# Mutational analysis of a minibinder against an Acinetobacter diguanylate cyclase

The target is a diguanylate cyclase from Acinetobacter, or possibly one domain of it. The site considered here combines helices, loops and a short stretch of strand, and presents both charged and nonpolar side chains.

Target sequence: MPSDLMTVDPLTQILNRRGISNRFNEIQNNRASSEHSICVALIDIDYFKKINDQYGHDAGDQVLIDIAQLLRLNTMQPDHVGRFGGEEFLIIFEDTSTEVAQQILERCRLAIEQHRLNYQDYSIQLTASFGLSCSSQIGIDQHSLILVANQALYQAKNAGRNQICIA

Starting binder, 85 residues: SLVDEAERVVKNFVKALIEYGASDEEYEKYLKEFEERVKKMSKEEKRELKKRLKVLYVEVMSTLSGALAKRFLKFMKDVFRAITQ

In silico complex, binder last:
Amino acid sequence: MPSDLMTVDPLTQILNRRGISNRFNEIQNNRASSEHSICVALIDIDYFKKINDQYGHDAGDQVLIDIAQLLRLNTMQPDHVGRFGGEEFLIIFEDTSTEVAQQILERCRLAIEQHRLNYQDYSIQLTASFGLSCSSQIGIDQHSLILVANQALYQAKNAGRNQICIA
Amino acid sequence: SLVDEAERVVKNFVKALIEYGASDEEYEKYLKEFEERVKKMSKEEKRELKKRLKVLYVEVMSTLSGALAKRFLKFMKDVFRAITQ
């Protein structure tokens, strides 16, 4: 499908940045005046540059594939998982409270921490840091949600990484 | 309600899973029962069901480990796929 080539990350097979934006637009177009909770999580792989430097970019690519799979496994449709940047991922949670989103993210965090990527003769362990932003405000745009989630992600990194910060 | 009935099907699967491991035959039976109820639902009923099932998912997963957790996770993935089709 032509839309798949434009909205899917070819390495990880999850949404790319355009695909993420399309999902936000669909959610906004389908929202009524009633209460509607949406959460956005930004995820960054801790020390990803070190993994590339130590094991090479092919190992880094396999890390990205494995992380994408772990995030997809622990989320449910219609939750949307995408690659937002080189080592950054984004999850959109529709109709989900902050508490439930946080519990799902904690499962993702543990799954990543416990994951062992076998590369050649090495076992690579890694962690990720998470920023969570939630709103029930009608009409809130994706840029505002992402901005606040990014601030929370920065807090998680500064607090020692391998954790979830909520805005 | 259809939402109550569908949620009850999932809870019954959890019971079967915990008590005696839920055979592949039981897995498919519960999934089919769930699908039958979802087919009758309005868009709003499906939205409410997804909200309630996401809560159930996090609650049950907090109590399971190992193979039981993996099997429940797989079942919930199939359940959510059924709602969105």
């Amino acid at each position: 499908m032509p839309s798949d080539l434009m909205t899917v990350d070819p390495l990880t097979q999850i949404l790319n940045r355009r695909g993420i934006s399309n999902r936000f637009n669909e959610i906004q177009n389908n929202r009524a005046s009633s209460e509607h909770s949406i959460c956005v999580a930004l995820i960054d792989i801790d020390y990803f540059k070190k993994i590339n430097d130590q094991y090479g970019h092919d190992a880094g690519d396999q890390v990205l594939i494995d992380i994408a799979q772990l995030l997809r496994l622990n989320t449910m449709q219609p939750d949307h998982v995408g690659r937002f940047g080189g080592e950054e991922f984004l999850i959109i949670f529709e109709d989900t409270s902050t508490e439930v989103a946080q519990q799902i993210l904690e499962r993702c965090r543990l799954a990543i921490e416990q994951h062992r990527l076998n590369y050649q003769d090495y076992s690579i362990q890694l962690t990720a840091s998470f920023g969570l932003s939630c709103s029930s405000q009608i009409g809130i745009d994706q840029h505002s949600l992402i901005l606040v989630a990014n601030q929370a992600l920065y807090q998680a990194k500064n607090a020692g990484r391998n954790q979830i910060c909520i805005a | 309600s259809l939402v109550d009935e569908a949620e009850r099907v999932v809870k019954n699967f959890v019971k079967a899973l915990i008590e005696y491991g839920a055979s592949d035959e039981e897995y498919e039976k519960y999934l089919k029962e769930f699908e039958e109820r979802v087919k009758k639902m309005s868009k709003e009923e499906k939205r409410e069901l997804k909200k309630r099932l996401k809560v159930l998912y996090v609650e049950v997963m907090s109590t399971l480990s190992g193979a039981l957790a993996k099997r429940f996770l797989k079942f919930m993935k199939d359940v959510f796929r059924a709602i969105t089709q």

Initially, binder helix 3 runs from target H36 and D95, past D79 and V100, to R107, while helix 4 meets the target segment from R72 to Q77. Target residues are always identified as such; all others belong to the binder. Each step mutates the template, meaning the best design so far. Every structure and ranking comes from prediction, and no affinity has been measured.

## Step 1: M61E

M61, in helix 3, rests against target R107. With glutamate in its place, the design ranks far lower, and the template is unchanged. E61 forms a salt bridge with the arginine, but K54 loses contact with target V100 and I104, and V58 with target I104. The charge pair probably fails to compensate for this nonpolar packing.

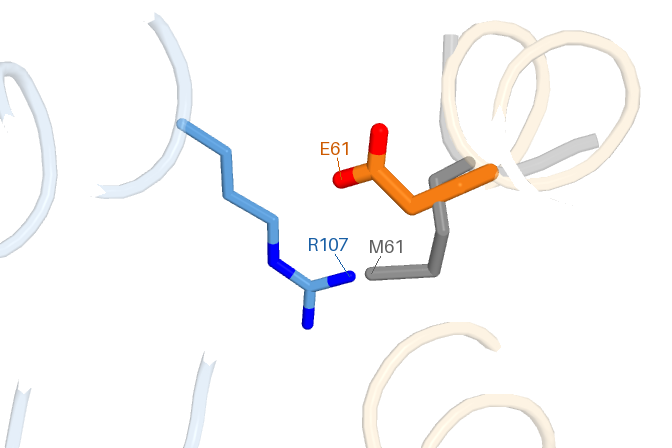
M61E beside target R107, with the old side chain in gray, the new one in orange and the target in blue. Here and below, any dashes link polar atoms that lie close in one sampled model; some don't hold up in repeat predictions, and the text doesn't count them.

## Step 2: K51I

K51, also in helix 3, lies against target D95. Isoleucine is predicted to be advantageous and enters the template. It reaches target H36 as well as D95, although R47 gives up contacts with both. A branched nonpolar side chain may fit against the histidine ring better than a flexible lysine.

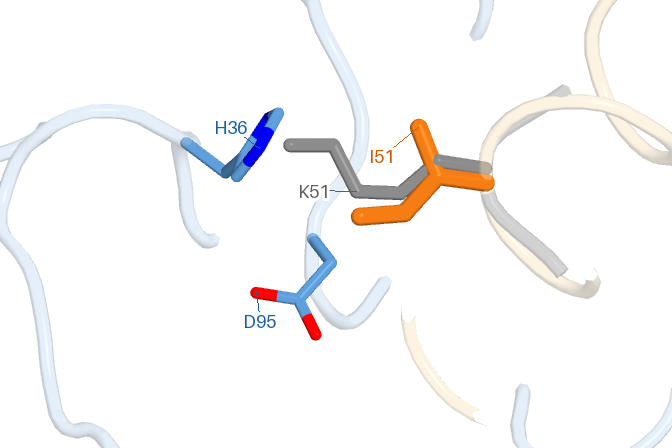
K51I with target H36 and D95.

## Step 3: F80N

Asparagine replaces F80, a helix 4 residue that covers target M76. The variant ranks lower and is set aside. N80 touches target M76 and Q77, but K77 leaves that methionine and T84 loses its hydrogen bond to target Q77. A small amide is probably a poor partner for the nonpolar methionine.

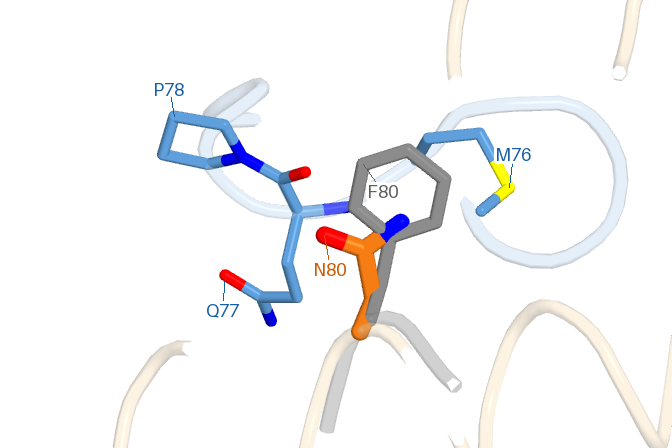
F80N with target M76, Q77 and P78.

## Step 4: I51K, T63V and K74Q

I51, which contacts target H36 and D95, reverts to lysine, while T63 and K74, neither in steady contact, become valine and glutamine. The combination is predicted to destabilize the complex, so the template stands. K51 only grazes target D95, and R47 packs against target H36 and D95 instead. Given step 2, the reversion is the likeliest cause.

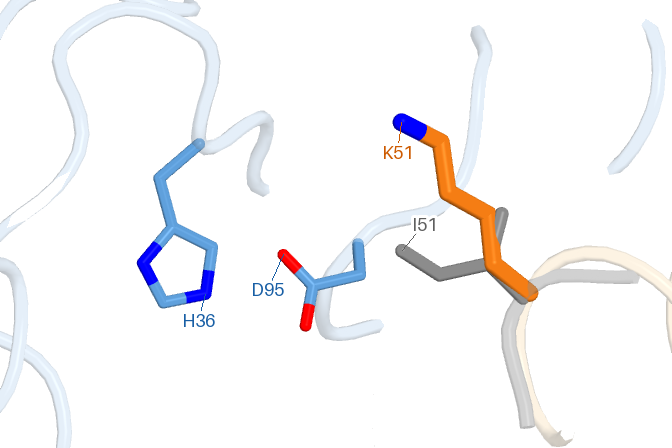
I51K with target H36 and D95.

## Step 5: F13Y, S62K and K74L

S62 brushes target R107, whereas F13 and K74 have no persistent target partner. Mutated to lysine, tyrosine and leucine respectively, they yield a design that ranks higher and becomes the template. K62 hydrogen-bonds to target Q103, though T84 loses its bond to target Q77. Lysine's longer reach may help, but its effect cannot be separated from those of the other mutations.

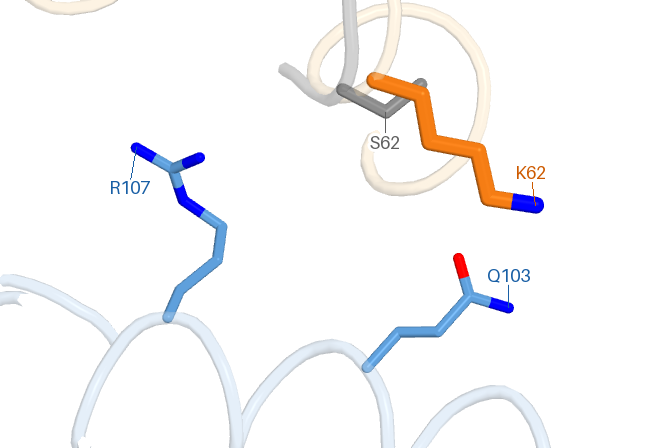
S62K with target Q103 and R107.

## Step 6: K54I, Y57R, K62R and M76L

K54 pairs with target D79, hydrogen-bonds to target T96 and lies along target V100 and I104. Y57 and, faintly, binder M76 touch target M76, while K62 bonds to target Q103. Mutating all four is predicted to be severely damaging, and the template is retained. The variant cannot be placed reliably, so its contacts are unknown. One plausible cause is that isoleucine cannot supply the polar interactions of K54.

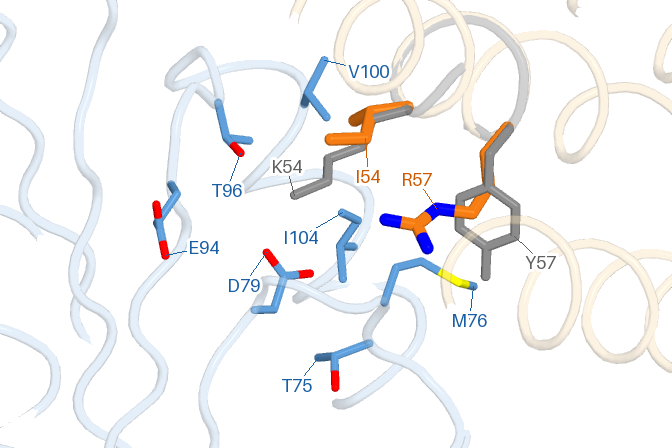
K54I and Y57R, overlaid on the template's pose, with target M76, D79, T96, V100 and I104.

## Step 7: E28Q, K50R, F80M and I83A

K50 sits against target P78 and F80 against target M76; E28 and I83 make no steady contact. Together, the mutations are predicted to stabilize the complex, and all are carried forward. R50 keeps the proline contact and adds a salt bridge to target D95, while M80, now joined by K54, lies against target M76. K62 loses its bond to target Q103. The added charge pair and preserved nonpolar cover may explain the gain, although no mutation is isolated.

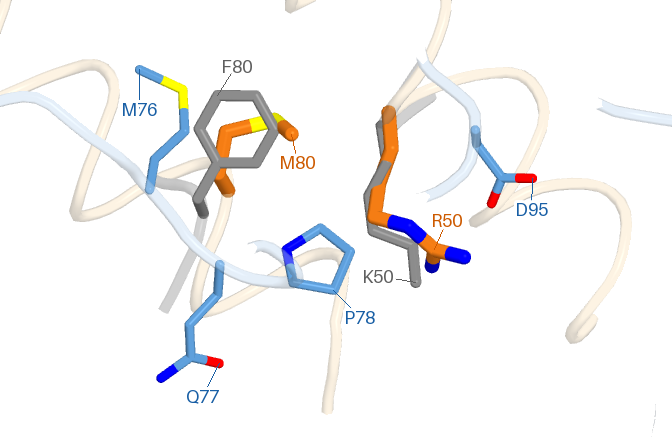
F80M and K50R with target M76, Q77, P78 and D95.

## Step 8: I51M, K62R and L73F

In the new template, I51 contacts target H36 and D95, K62 skims target Q103 and R107, and binder L73 skims target L73, N74 and M76. The triple mutant ranks far lower and is discarded. F73 packs more fully against the same neighbors, but M51 misses target H36, R62 has no steady partner, and K54 leaves target M76, V100 and I104. The bulkier ring may shift the binder at the expense of helix 3.

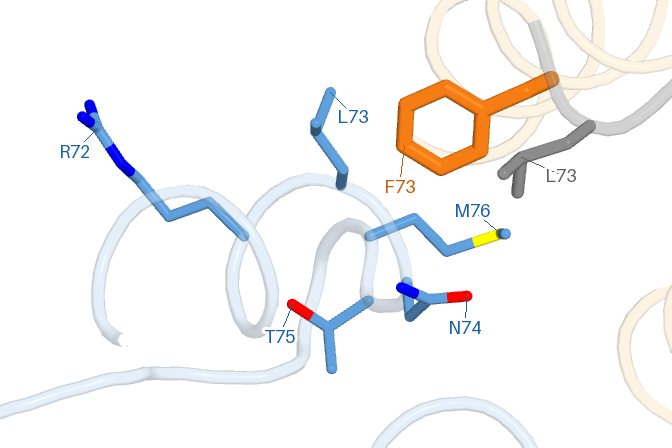
Binder L73F with target L73, N74 and M76.

## Step 9: R50Y, K54Y, V58A and K77H

R50 and K54 form salt bridges with target D95 and D79 respectively. V58 contacts target V100 and Q103, and K77 hydrogen-bonds to the backbone of target R72, L73 and T75. Their joint replacement is predicted to destabilize the complex greatly and is not adopted. No dependable binding arrangement emerges. Removing so much positive charge from an interface with carboxylates and backbone carbonyls is a likely cause.

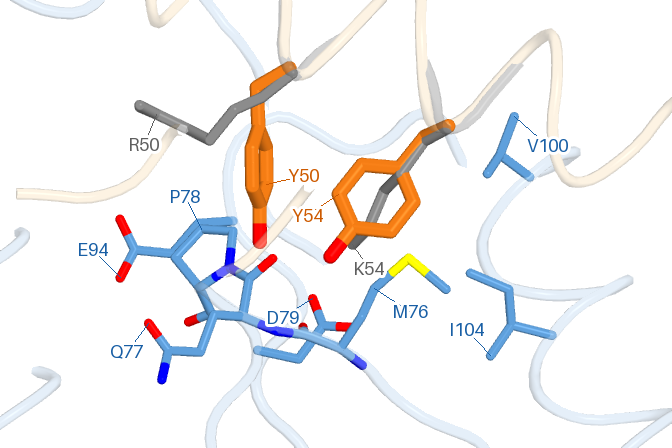
K54Y and R50Y, superimposed on the template's pose, with target M76, P78, D79, V100 and I104.

## Step 10: E44D, R47K, I51M and M61L

These conservative mutations all fall in helix 3. E44 has no steady partner, R47 touches target S34 and H36 and pairs with target D95, I51 contacts target H36 and D95, and M61 meets target R107 through packing and a backbone hydrogen bond. The variant ranks below the template, which stays. K47 and M51 retain only packing against target D95, L61 lacks the backbone bond, and K54 leaves target V100 and I104. Side-chain shape therefore appears to matter even when chemical class is preserved.

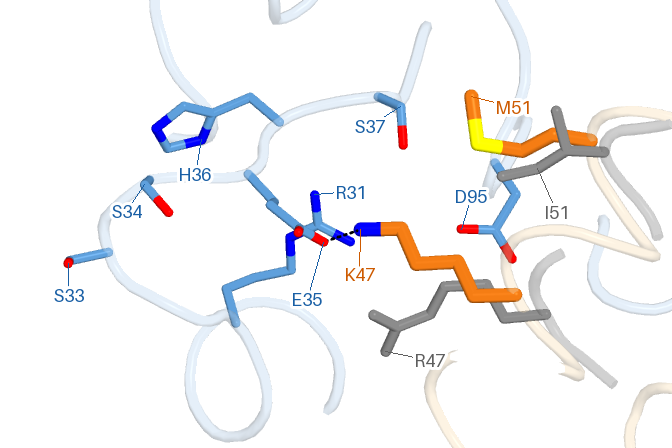
R47K and I51M with target S34, H36 and D95.

## Step 11: E44K

This mutation reverses the charge of E44, which makes no lasting contact with the target. It is predicted to be tolerated, with no real gain, and the template keeps glutamate. K44 finds no partner either, which probably explains the indifference.

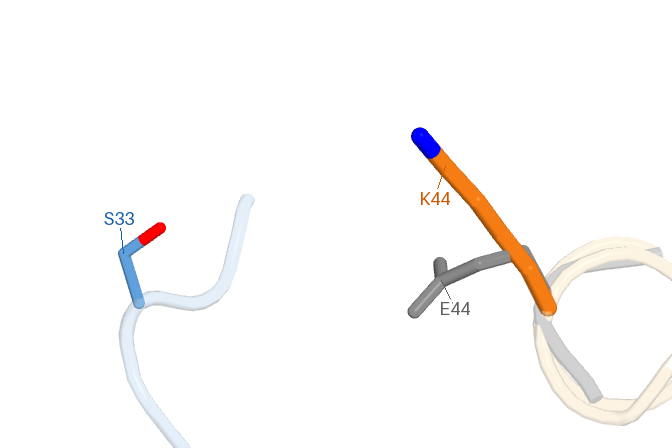
E44K with target S33.

## Step 12: R81A

R81, which leans on target Q77 from helix 4, is shortened to alanine. The ranking is essentially unchanged, and arginine remains. A81 barely reaches the glutamine, suggesting that this contact contributes little.

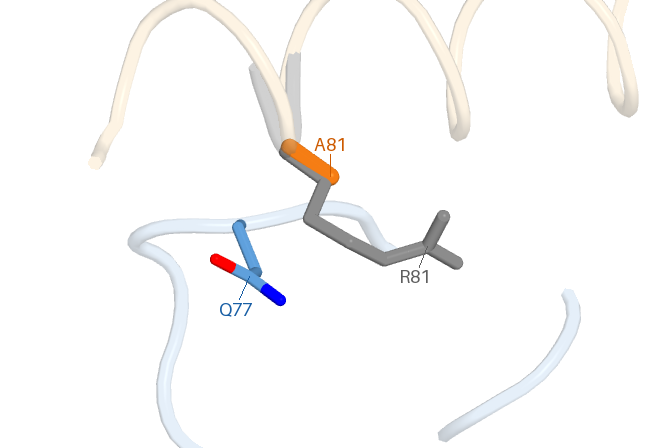
R81A with target Q77.

## Step 13: K54N, L73Q and R81S

K54 bonds to target D79 and T96 and packs against target M76, V100 and I104. Binder L73 lightly touches target L73, N74 and M76, and R81 contacts target Q77. Replacing them with neutral polar residues is predicted to be highly damaging, and none is kept. N54 hydrogen-bonds to target T96 and the backbone of target D95, Q73 bonds to target N74, and S81 has no steady contact. The new hydrogen bonds apparently cannot replace the lysine's salt bridge and packing.

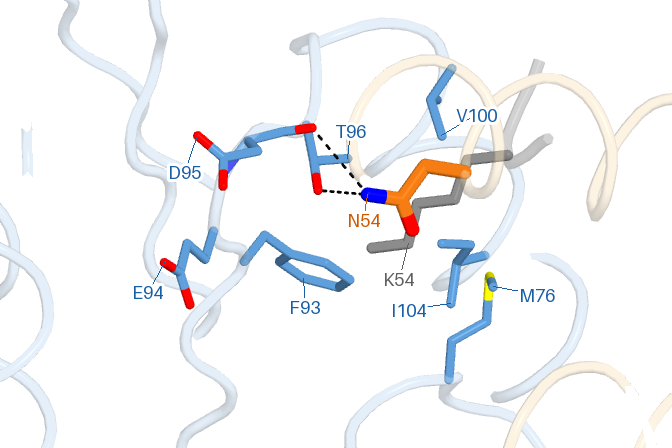
K54N with target M76, D95, T96, V100 and I104.

## Step 14: R47K, I51N, K62Y and M80S

R47 and I51 share target H36 and D95, K62 grazes target Q103 and R107, and M80 covers target M76. With all four mutated, the design ranks much lower and is dropped. K47 hydrogen-bonds to target H36 but lacks the salt bridge, and N51 scarcely meets target D95. Y62 and S80 touch target Q103 and M76 respectively. Reduced nonpolar surface at positions 51 and 80 is a possible cause, consistent with steps 2 and 3.

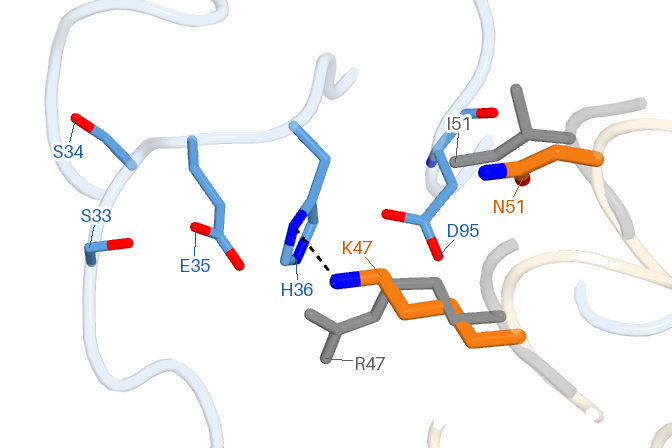
R47K and I51N with target S34, H36 and D95.

## Step 15: R47S, M61E, K62E and R81S

These mutations make the binder more negative. In the template, R47 pairs with target D95, M61 contacts target R107, K62 lies near target Q103, and R81 touches target Q77. The set is predicted to be damaging and is not carried forward. S47 and E62 hydrogen-bond to target D95 and Q103 respectively, and E61 again pairs with target R107. M61E may contribute, but the contacts do not explain why the penalty is milder than in step 1.

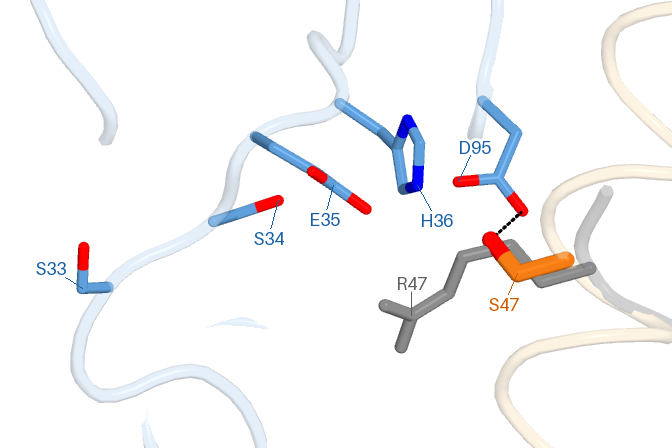
R47S with target S34, H36 and D95.

## Step 16: R47L, K54L, R81L and T84N

Leucines replace R47, K54 and R81, whose partners include target D95, D79 and Q77 respectively. T84, which rests on target Q77 and P78, becomes asparagine. The design ranks far below the template and is rejected. Its position on the target is too uncertain to assign contacts, but leucine cannot form either of the salt bridges removed, which probably contributes.

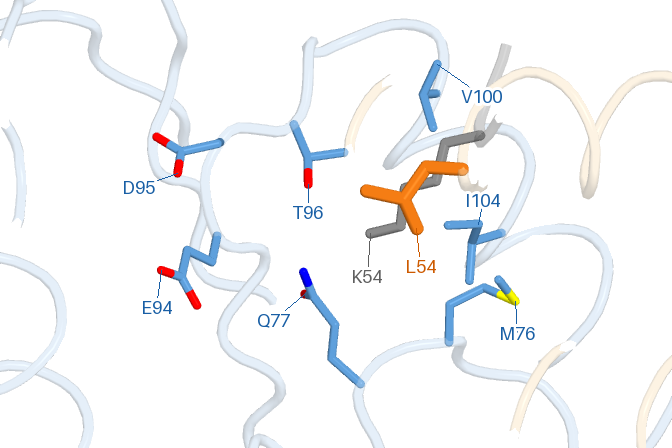
K54L, placed in the template's pose, with target M76, T96, V100 and I104.

## Step 17: K54G

Glycine removes the side chain that links position 54 to target D79, T96, M76, V100 and I104. This single mutation is predicted to destabilize the complex severely, so lysine stays. G54 only brushes target V100. New contacts of V58 and K62 with target E99, and of binder L73 with target R107, suggest that the binder slips without the lysine to anchor it.

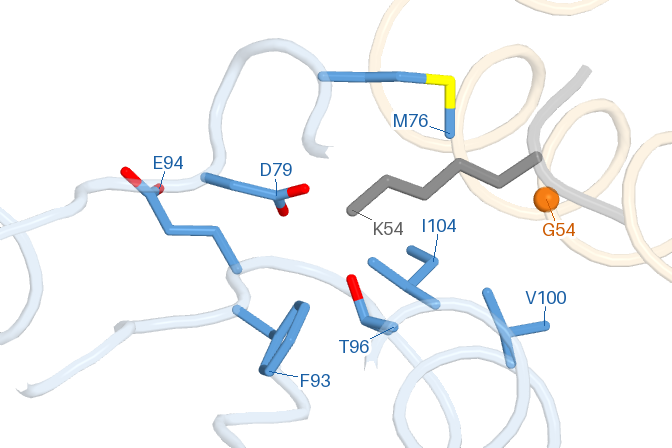
K54G with target M76, D79, T96, V100 and I104.

## Step 18: T84Q

T84, near the binder's C-terminus, contacts target Q77 and P78. Glutamine ranks about level with it, leaving the template unchanged. Q84 keeps only the contact with target Q77, and R50, K77 and R81 shed some packing. These particular contacts seem to carry little weight.

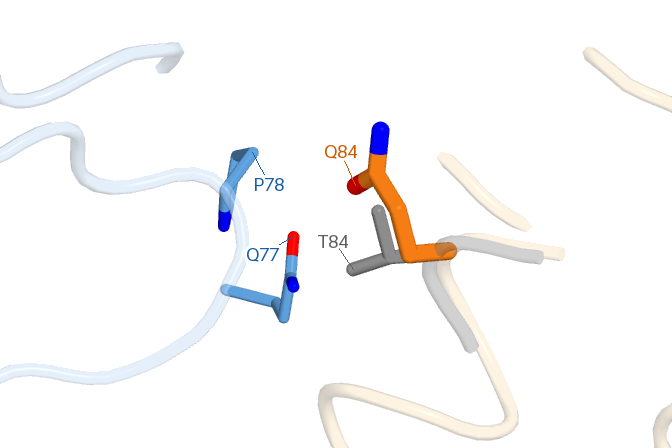
T84Q with target Q77 and P78.

## The resulting design and what the predictions favor

The best design is the template established in step 7, which ranks far higher than the start and has a confidently predicted interface. It carries F13Y, E28Q, K50R, K51I, S62K, K74L, F80M and I83A.

Final sequence: SLVDEAERVVKNYVKALIEYGASDEEYQKYLKEFEERVKKMSKEEKRELRIRLKVLYVEVMKTLSGALAKRFLLFMKDVMRAATQ

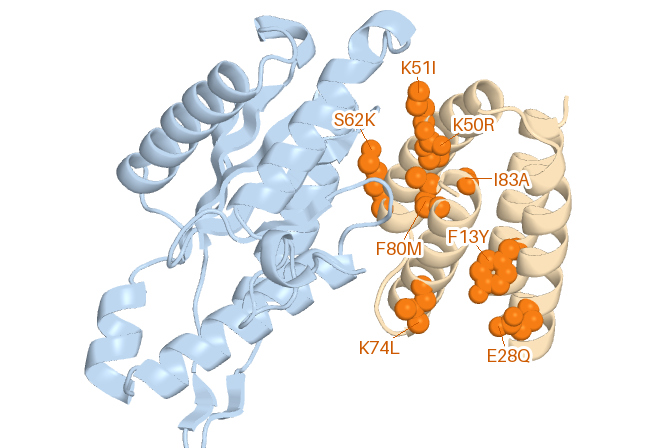
The final complex, with the target in pale blue, the binder in pale orange and side chains that differ from the start as orange spheres.

Above all, the predictions favor lysine at position 54, where its amine can engage target D79 and T96 while its aliphatic stem lies against target M76, V100 and I104. Every variant that replaces it ranks far lower, although only glycine is tested alone. Variants that keep the lysine but lose its packing on target V100 and I104 also fall in rank.

Around target H36 and D95, the favored arrangement is isoleucine at 51, with arginines at 47 and 50 pairing with the aspartate. The isoleucine is supported by a single mutation, the arginines only by combinations. Methionine is preferred to glutamate at 61, despite the charge of target R107, and target M76 is best served by a nonpolar side chain at 80, such as methionine or phenylalanine. Packing by Y57 and V58 and the hydrogen bonds from K77 to the target backbone complete the modelled core, though none is tested separately. Positions 44, 81 and 84 tolerate the single mutations tried.

The predictions thus argue against removing the charge or length of K54, placing small polar residues at 51 or 80, or accepting a new salt bridge or hydrogen bond at the cost of nonpolar packing along helix 3.